Minibinder design against a gag domain protein from Austropuccinia psidii

The surface covered by the binder was a largely helical patch that mixed aromatic and aliphatic side chains with charged and polar ones. It belonged to a retrotransposon gag domain-containing protein from Austropuccinia psidii MF-1, and the sequence used may represent a single domain.

Target sequence: MLMNKARSPSKYQDGDNISYSEKESLKQLPEASSWPKFSGTGEYDHLELIDYIDGLFIDIPSIPDYWITARINKALKAHASIWYTEMKEIHGRKNWPWWKSQIMQKYSNGTWIWQKAIAFENDKDSVDKDLYDWCFRQSERLAAIDPQMNIQIRKNKILTQLPGELEHAVKCRCNQN

Starting minibinder, 75 residues: MREKLKANGFTDEEVDVVLSLVEKYRKGEGISSSEEEQDILTEIQKRVARSVEDGEEEKDFPPNLARALFIAKNQ

Predicted complex (target, then binder):
Amino acid sequence: MLMNKARSPSKYQDGDNISYSEKESLKQLPEASSWPKFSGTGEYDHLELIDYIDGLFIDIPSIPDYWITARINKALKAHASIWYTEMKEIHGRKNWPWWKSQIMQKYSNGTWIWQKAIAFENDKDSVDKDLYDWCFRQSERLAAIDPQMNIQIRKNKILTQLPGELEHAVKCRCNQN
Amino acid sequence: MREKLKANGFTDEEVDVVLSLVEKYRKGEGISSSEEEQDILTEIQKRVARSVEDGEEEKDFPPNLARALFIAKNQ
């Protein structure tokens, strides 16, 4: 039972021959031109695409992995599209876990994390008076920096950056819920 | 990672501090540091910032190093 799906001839047929179940799954797949895009220069766009594609596998469990990975390039622009093409030429056909890992290594690298840490320190309650937008930005930065940080620690780190009067306002709103 | 840090001129002692912090992060343990360790971390942060500023493409430093440095500094 070990690997058995690998032995099915119909699973590994060449070309355009796909099973009925796979054809039905393909009908459910949104066109790749509609997927979230990223160019390689967006701050979190690669994470948005990753979350979207992870969701496709959840929502369409029979979808063949290759149908999704072959279409990734339609969601990529500029330098990200070039990078994808080069990686595909070098490594050939790969599954989604492999592509997800490569995207994370390339676009959530140490430099990117370092830049989020700097931004978190530099964007203390800045002149932007939209407190909810600021909290969201800081929360996104902390989640990117340390995925292991639990939510309570993350909230506390954000709150300690606030001047006392703003900290009080945020705490009062949280307590009313 | 040891070899990369030594190639950038860090001493074995400094490398040991960095590796210890990265390992504590990997294990989910608390990270704390002495003033001497903080001085080493500050020097490492300066060299990392210089490398990023110089635009060394594809010359990536480990993500867990960046995480450990942030956590140690923001205890």
């Amino acid at each position: 039972m070990l690997m058995n799906k690998a032995r099915s001839p119909s699973k590994y047929q060449d070309g355009d021959n796909i099973s009925y179940s796979e054809k039905e799954s393909l009908k459910q797949l949104p066109e790749a031109s509609s997927w979230p895009k990223f160019s390689g220069t967006g701050e979190y766009d690669h994470l948005e695409l990753i979350d979207y594609i992870d969701g496709l596998f959840i929502d369409i469990p029979s979808i063949p992995d290759y149908w999704i990975t072959a279409r990734i390039n339609k969601a990529l622009k500029a330098h990200a599209s070039i990078w994808y093409t080069e990686m595909k030429e070098i490594h050939g056909r790969k599954n989604w876990p492999w592509w997800k890992s490569q995207i994370m290594q390339k676009y959530s690298n140490g430099t990117w994390i370092w830049q989020k840490a700097i931004a978190f320190e530099n964007d203390k309650d800045s002149v932007d008076k939209d407190l909810y937008d600021w909290c969201f930005r800081q929360s996104e930065r902390l989640a990117a920096i340390d995925p292991q940080m639990n939510i309570q620690i993350r909230k506390n780190k954000i709150l300690t950056q606030l001047p006392g009067e703003l900290e009080h306002a945020v705490k009062c709103r949280c307590n009313q819920n | 990672m040891r070899e990369k840090l030594k190639a950038n001129g860090f001493t074995d002692e400094e490398v040991d501090v960095v590796l210890s912090l990265v390992e504590k992060y990997r294990k989910g343990e608390g990270i704390s540091s002495s003033e001497e360790e903080q001085d080493i971390l500050t020097e490492i942060q300066k060299r990392v910032a210089r490398s990023v500023e110089d635009g060394e493409e594809e010359k990536d430093f480990p993500p867990n190093l960046a995480r450990a440095l942030f956590i140690a500094k923001n205890q």

All structures were predicted, and every statement about binding was computed from their interfaces rather than measured. A script made each candidate by changing the parent, meaning the best design up to that point, and the two were then compared. The starting design had no reliable placement on the target.

The first candidate combined V52T, in binder helix 3, with D60E, in a loop, and underperformed in silico. Threonine put a hydroxyl in place of a methyl group, while glutamate lengthened an acidic side chain. Neither design was docked with confidence, so contacts could not explain the loss or assign it to one change.

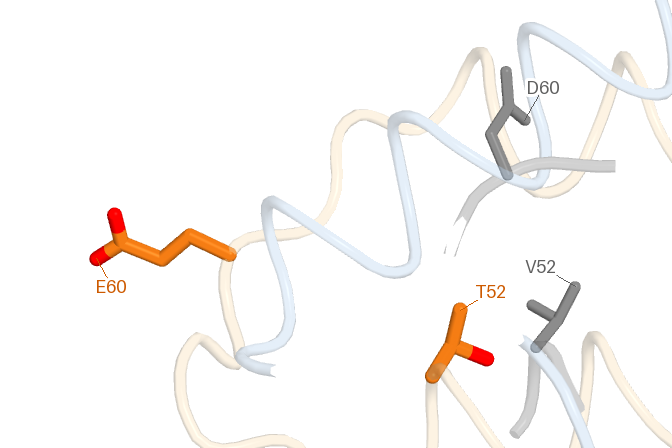
V52T and D60E, with the old binder laid onto the new pose, old side chains in gray and new ones in orange; target residues, blue in the close-ups, were too distant to draw. Throughout, dashed lines are the polar contacts of just the one model drawn; a bond that most other predictions lack is treated as absent in the text.

D60P also had a negative predicted effect. Proline removed a charge and restricted the loop backbone, which may have disturbed its shape, but there was no dependable interface to inspect.

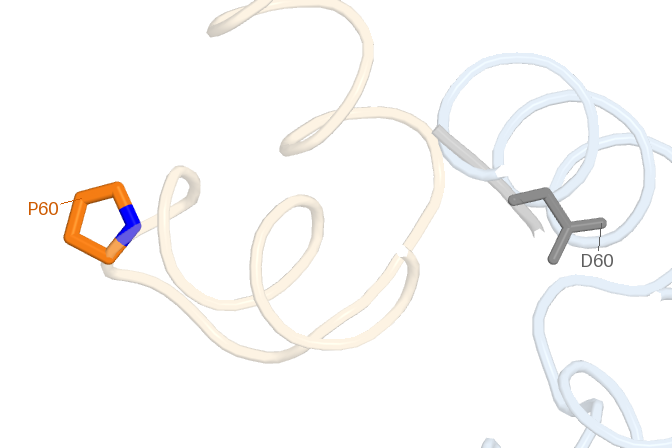
D60P, with the old binder laid onto the new pose and no target residue near enough to show.

With N74H, in the loop at the binder's C-terminus, the predicted effect was neutral. Exchanging an amide for an imidazole ring left the binding mode unresolved, and the change was not kept.

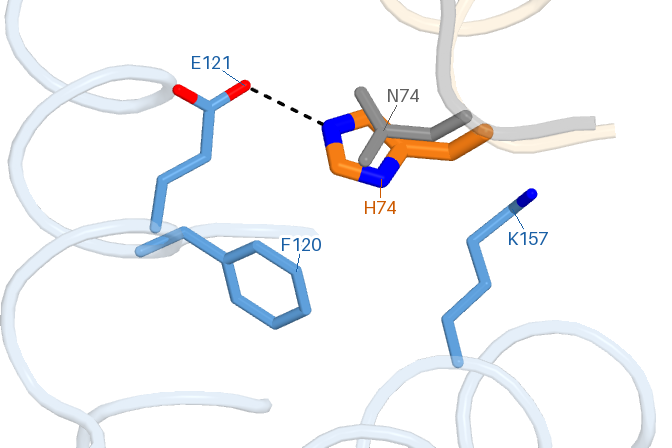
N74H with target Phe120, Glu121 and Lys157.

The candidate carrying Y25W, in helix 2, and F61W, in a loop, was expected to be a weaker binder. Both changes enlarged an aromatic side chain, and the first also removed a hydroxyl. With no trustworthy pose before or after, the cause remained unknown.

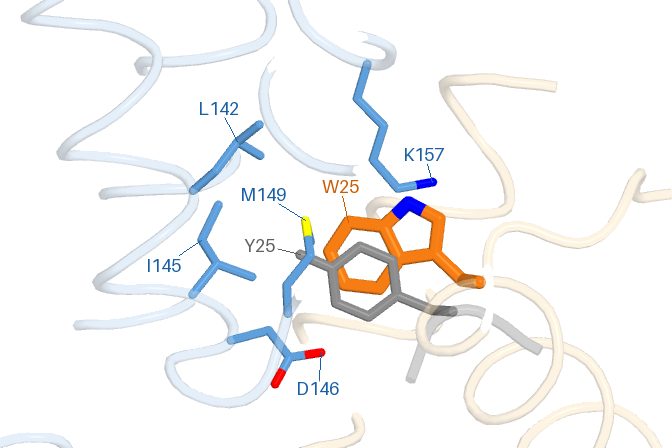
Y25W, with the old binder laid onto the new pose, beside target Leu142, Ile145, Asp146, Met149 and Lys157.

I31L underperformed the parent in silico. It moved the branch point of a hydrophobic loop residue without altering its size, and the uncertain docking offered no explanation.

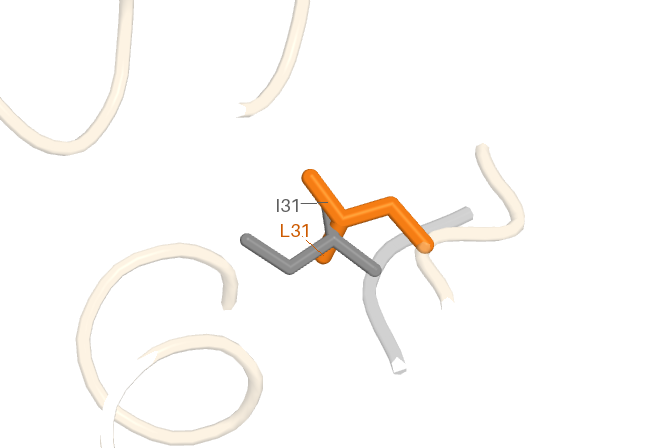
I31L, with the old binder overlaid on the new pose and no target residue within drawing range.

For Q45A, in helix 3, the predicted effect was negative. Alanine generally suits a helix, but it gave up the reach and hydrogen-bonding groups of glutamine. Neither model was secure enough to show whether those mattered.

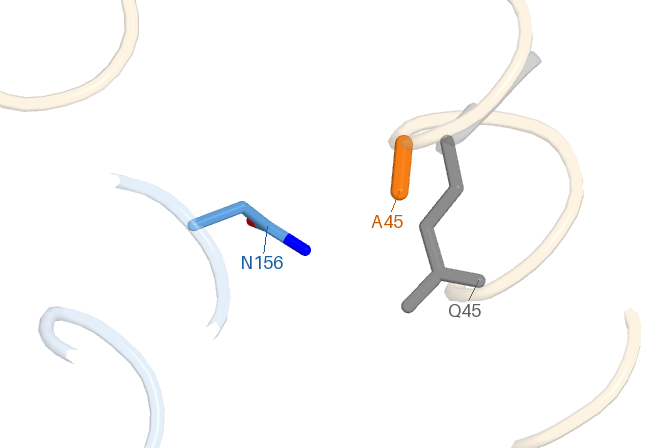
Q45A and target Asn156, with the old binder laid onto the new pose.

Y25V was expected to weaken binding. It replaced an aromatic ring in helix 2 with a small branched side chain, and the binder's position stayed uncertain. Both larger and smaller replacements had now appeared in poorer candidates, tentatively suggesting a preference for tyrosine.

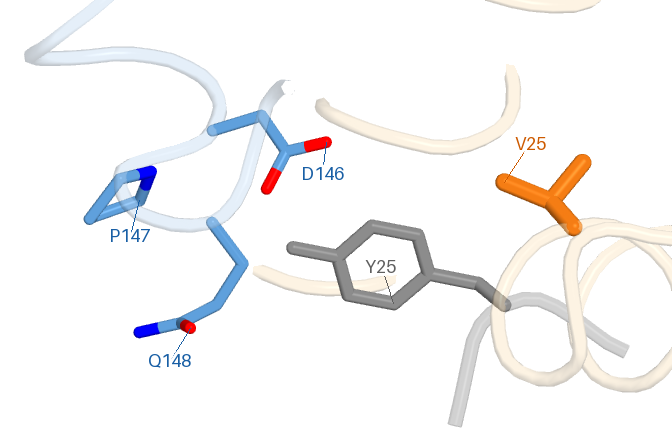
Y25V with target Asp146, Pro147 and Gln148.

F70M, in helix 4, underperformed in silico. A flexible thioether took the place of a rigid ring, with no credible contacts for either. The starting design remained the parent.

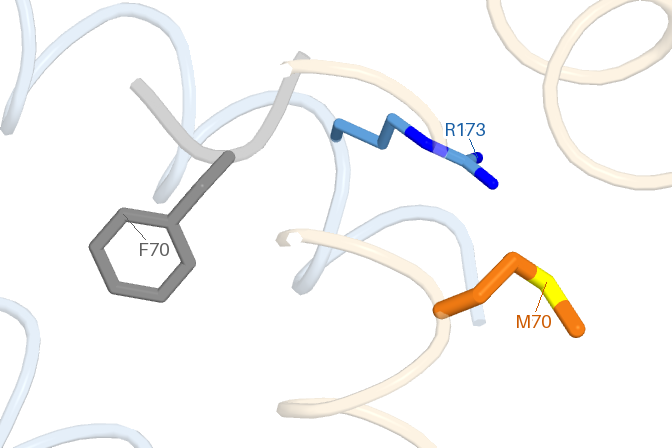
F70M and target Arg173, with the old binder overlaid on the new pose.

I71L, also in helix 4, had a large positive predicted effect. The binder now adopted a confident pose, although Leu71 itself only grazed target Asp146, Met149 and Lys157. Such light contact hardly accounted for the gain. Leucine favors helices more than the beta-branched isoleucine does, so it may have helped helix 4 settle against the target. This candidate became the parent.

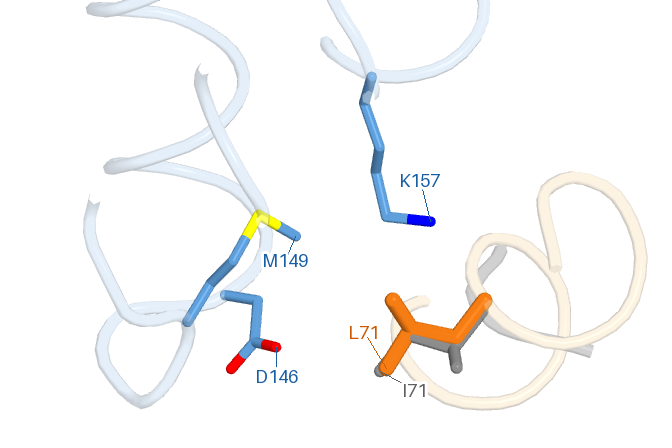
I71L with target Asp146, Met149 and Lys157.

On that parent, D60N was expected to give a much weaker binder. Binder Asp60 had made no consistent contact with the target, yet replacing its carboxylate with a neutral amide cost the design its defined pose. An indirect role in organizing the loop was one possible reason.

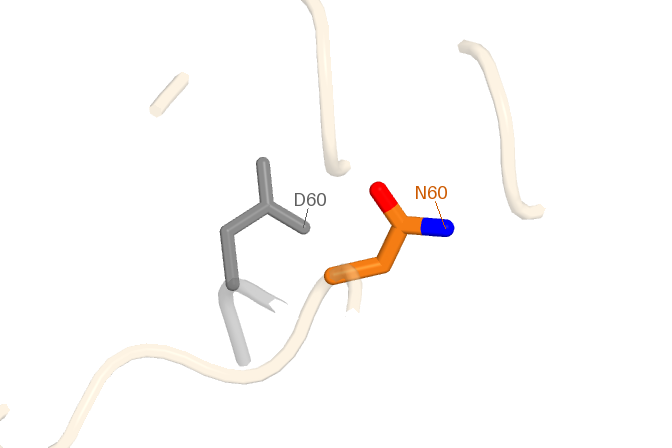
D60N, with no target residue close enough to draw.

L69Y, in helix 4, underperformed by a wide margin in silico. Binder Leu69 had rested against target Trp114, and with tyrosine the complex could no longer be placed reliably. The larger ring and its polar hydroxyl probably fitted poorly where an aliphatic side chain had met the indole.

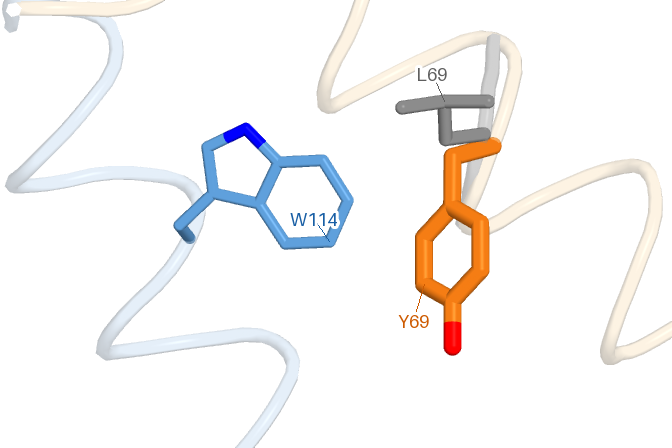
L69Y with target Trp114.

Pairing Q38S, in helix 3, with L71V had a strongly negative predicted effect. In the parent, Gln38 had no lasting target contact, and Leu71 brushed target Asp146, Met149 and Lys157; the candidate lost its confident pose. Valine is beta-branched like the original isoleucine, which fitted the idea that such branching was unfavorable here, although Q38S could have contributed.

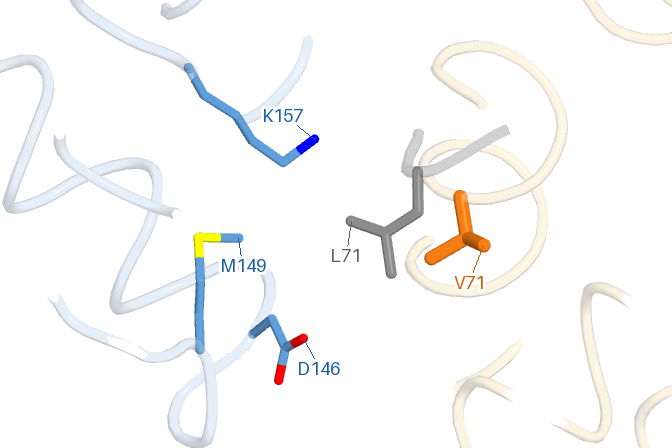
L71V with target Asp146, Met149 and Lys157.

The candidate with A7K, in helix 1, and N74H outperformed the parent in silico. Binder position 7 made no steady target contact with either side chain. His74 preserved the hydrogen bonds of Asn74, to target Glu121 and through its own backbone to target Lys157, and added packing against Glu121. A ring able both to pack and to donate a hydrogen bond plausibly suited that acidic residue. However, N74H alone had been tried only in the poorly docked starting design, where it was neutral, so neither change could take sole credit. Both were carried forward.

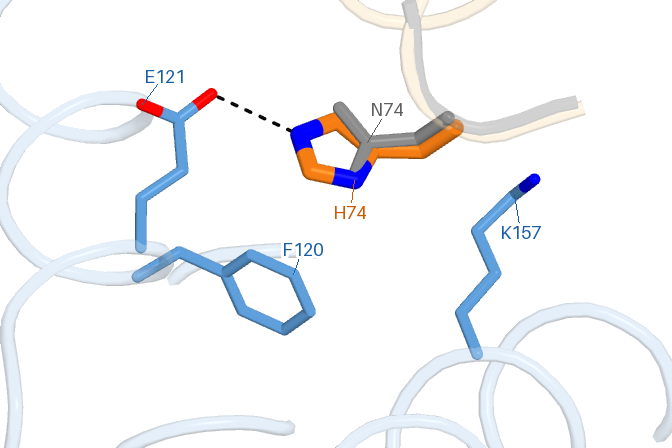
N74H beside target Phe120, Glu121 and Lys157.

D60N, repeated on the updated parent, again had a large negative predicted effect. This time a pose survived, with neither Asp60 nor Asn60 steadily touching the target, and binder Arg67 gained packing against target Ile145. The contacts did not explain the loss.

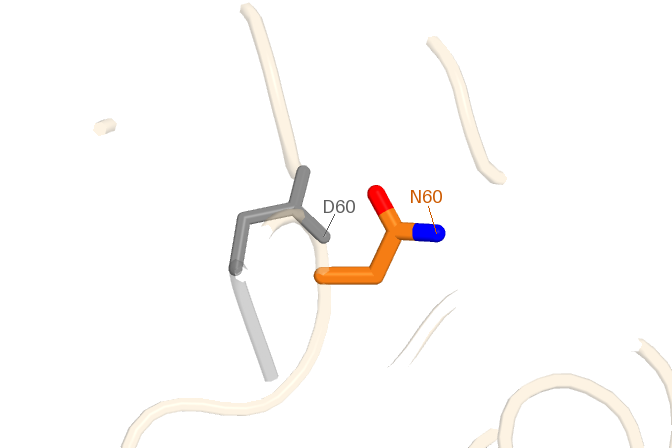
D60N, with no target residue in drawing range.

A66P, in helix 4, was expected to bind far more weakly. Binder Ala66 had sat against target Gly110 and Ile113, and proline kept those contacts while also reaching Trp114. Binder Val52 and Arg67 gained packing on target Thr111 and Ile145, respectively. However, binder Phe61 lost its backbone-to-backbone hydrogen bond with target Gly110 and its packing against Thr111 and Trp114. Proline lacks the amide hydrogen used in helical bonding, so it may have distorted the helix and displaced the preceding loop, at a cost the new contacts did not repay.

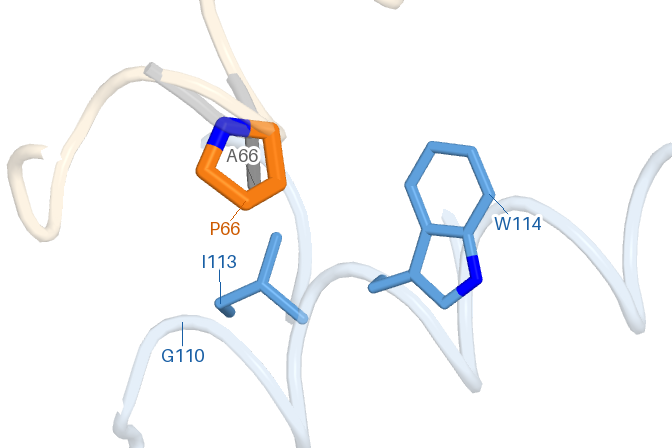
A66P with target Gly110, Ile113 and Trp114.

The predicted effect of A49T, in helix 3, was positive. Binder Ala49 had simply packed against target Trp114, whereas Thr49 hydrogen-bonded to it and packed against target Ile118. Threonine offers both a hydroxyl and a methyl group, which appeared to suit an indole next to an aliphatic side chain. Elsewhere, binder Tyr25 gained a hydrogen bond to target Gln148, and binder Val52 gained packing against target Thr111 and Gln115. The change was kept.

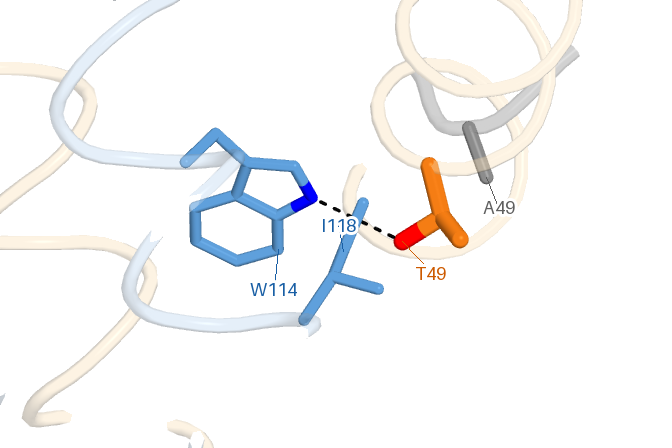
A49T with target Trp114 and Ile118.

Together, E53D in helix 3 and F70M in helix 4 greatly underperformed in silico. Binder Glu53 had only skimmed target Ile118, while binder Phe70 had lain against target Ala117, Phe120, Leu142 and Ile145. The candidate had no dependable pose. Removing a broad ring from that hydrophobic patch seemed the likelier cause, consistent with the earlier F70M result, but E53D was never tested alone.

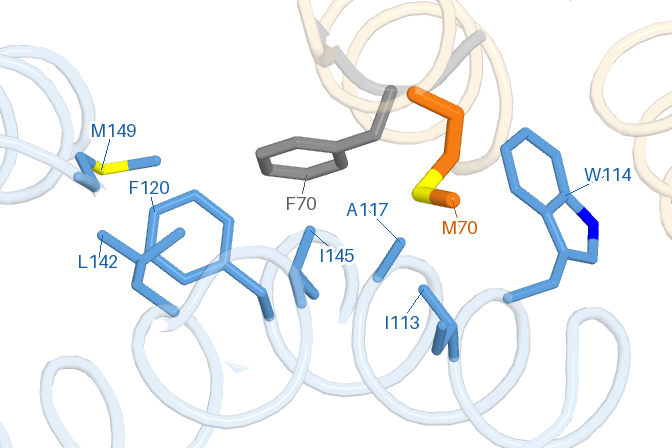
F70M with target residues including Ala117, Phe120, Leu142 and Ile145.

Combining P62T, in the loop before helix 4, with R67W, within that helix, gave what was expected to be a much weaker binder. Binder Pro62 had lightly touched target Gly110. Binder Arg67 had packed against target Ile113 and hydrogen-bonded to the backbone of Ile145. After the changes, the docking became uncertain. A looser loop or the loss of arginine's long, flexible hydrogen-bond donor could each have been responsible.

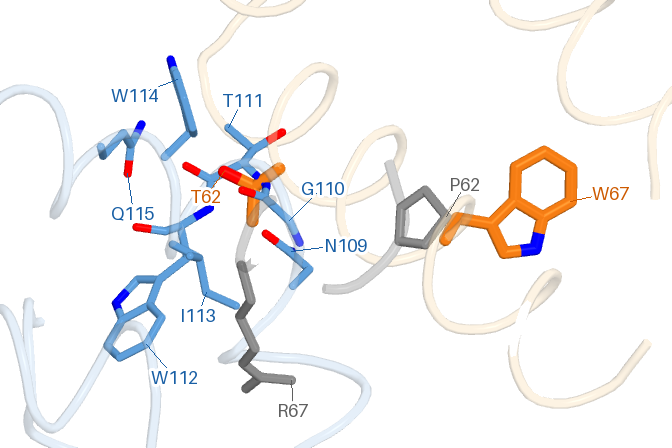
R67W and P62T, with the variant laid onto the earlier design's pose, beside target residues Asn109 through Gln115.

The best design overall was the A49T candidate, which carried A7K, A49T, I71L and N74H. It had a confidently predicted interface and was expected to be a far stronger binder than the starting design.

Final sequence: MREKLKKNGFTDEEVDVVLSLVEKYRKGEGISSSEEEQDILTEIQKRVTRSVEDGEEEKDFPPNLARALFLAKHQ

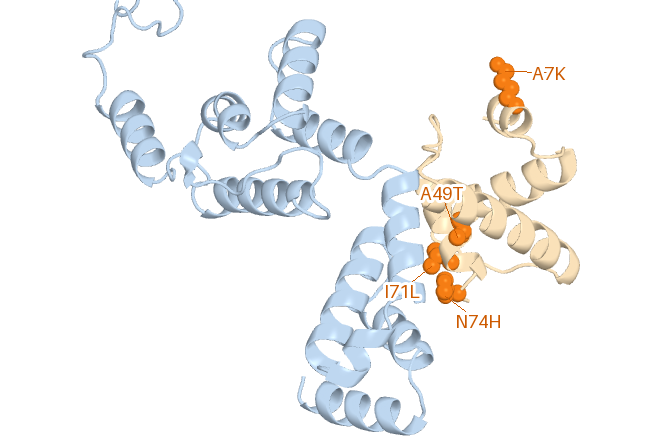
The final complex, with the target in pale blue, the binder in pale orange and side chains that differ from the start as orange spheres.

The predictions favored a binder that surrounded target Trp114 and covered the neighboring hydrophobic patch. Binder Gln45, Val48, Val52, Phe61 and Leu69 packed around the tryptophan, while the small hydroxyl-bearing Thr49 hydrogen-bonded to it. An aromatic Phe70 covered target Ala117, Phe120, Leu142 and Ile145, and a small Ala66 fitted against target Gly110 and Ile113. Polar contacts completed the modelled interface: binder Tyr25 bonded to target Asp146 and Gln148, the Phe61 backbone to target Gly110, and Arg67 to the backbone of target Ile145. Target Glu121 was met by a salt bridge from binder Lys73 and a hydrogen bond from His74.

The models also preferred leucine at binder position 71 and aspartate at 60, despite little or no direct contact. They disfavored proline at 66, tyrosine at 69, methionine at 70 and, less certainly, beta-branching at 71. Candidates that replaced binder Tyr25, Gln45 or Arg67 also fared worse, though that evidence came from uncertain poses or paired changes.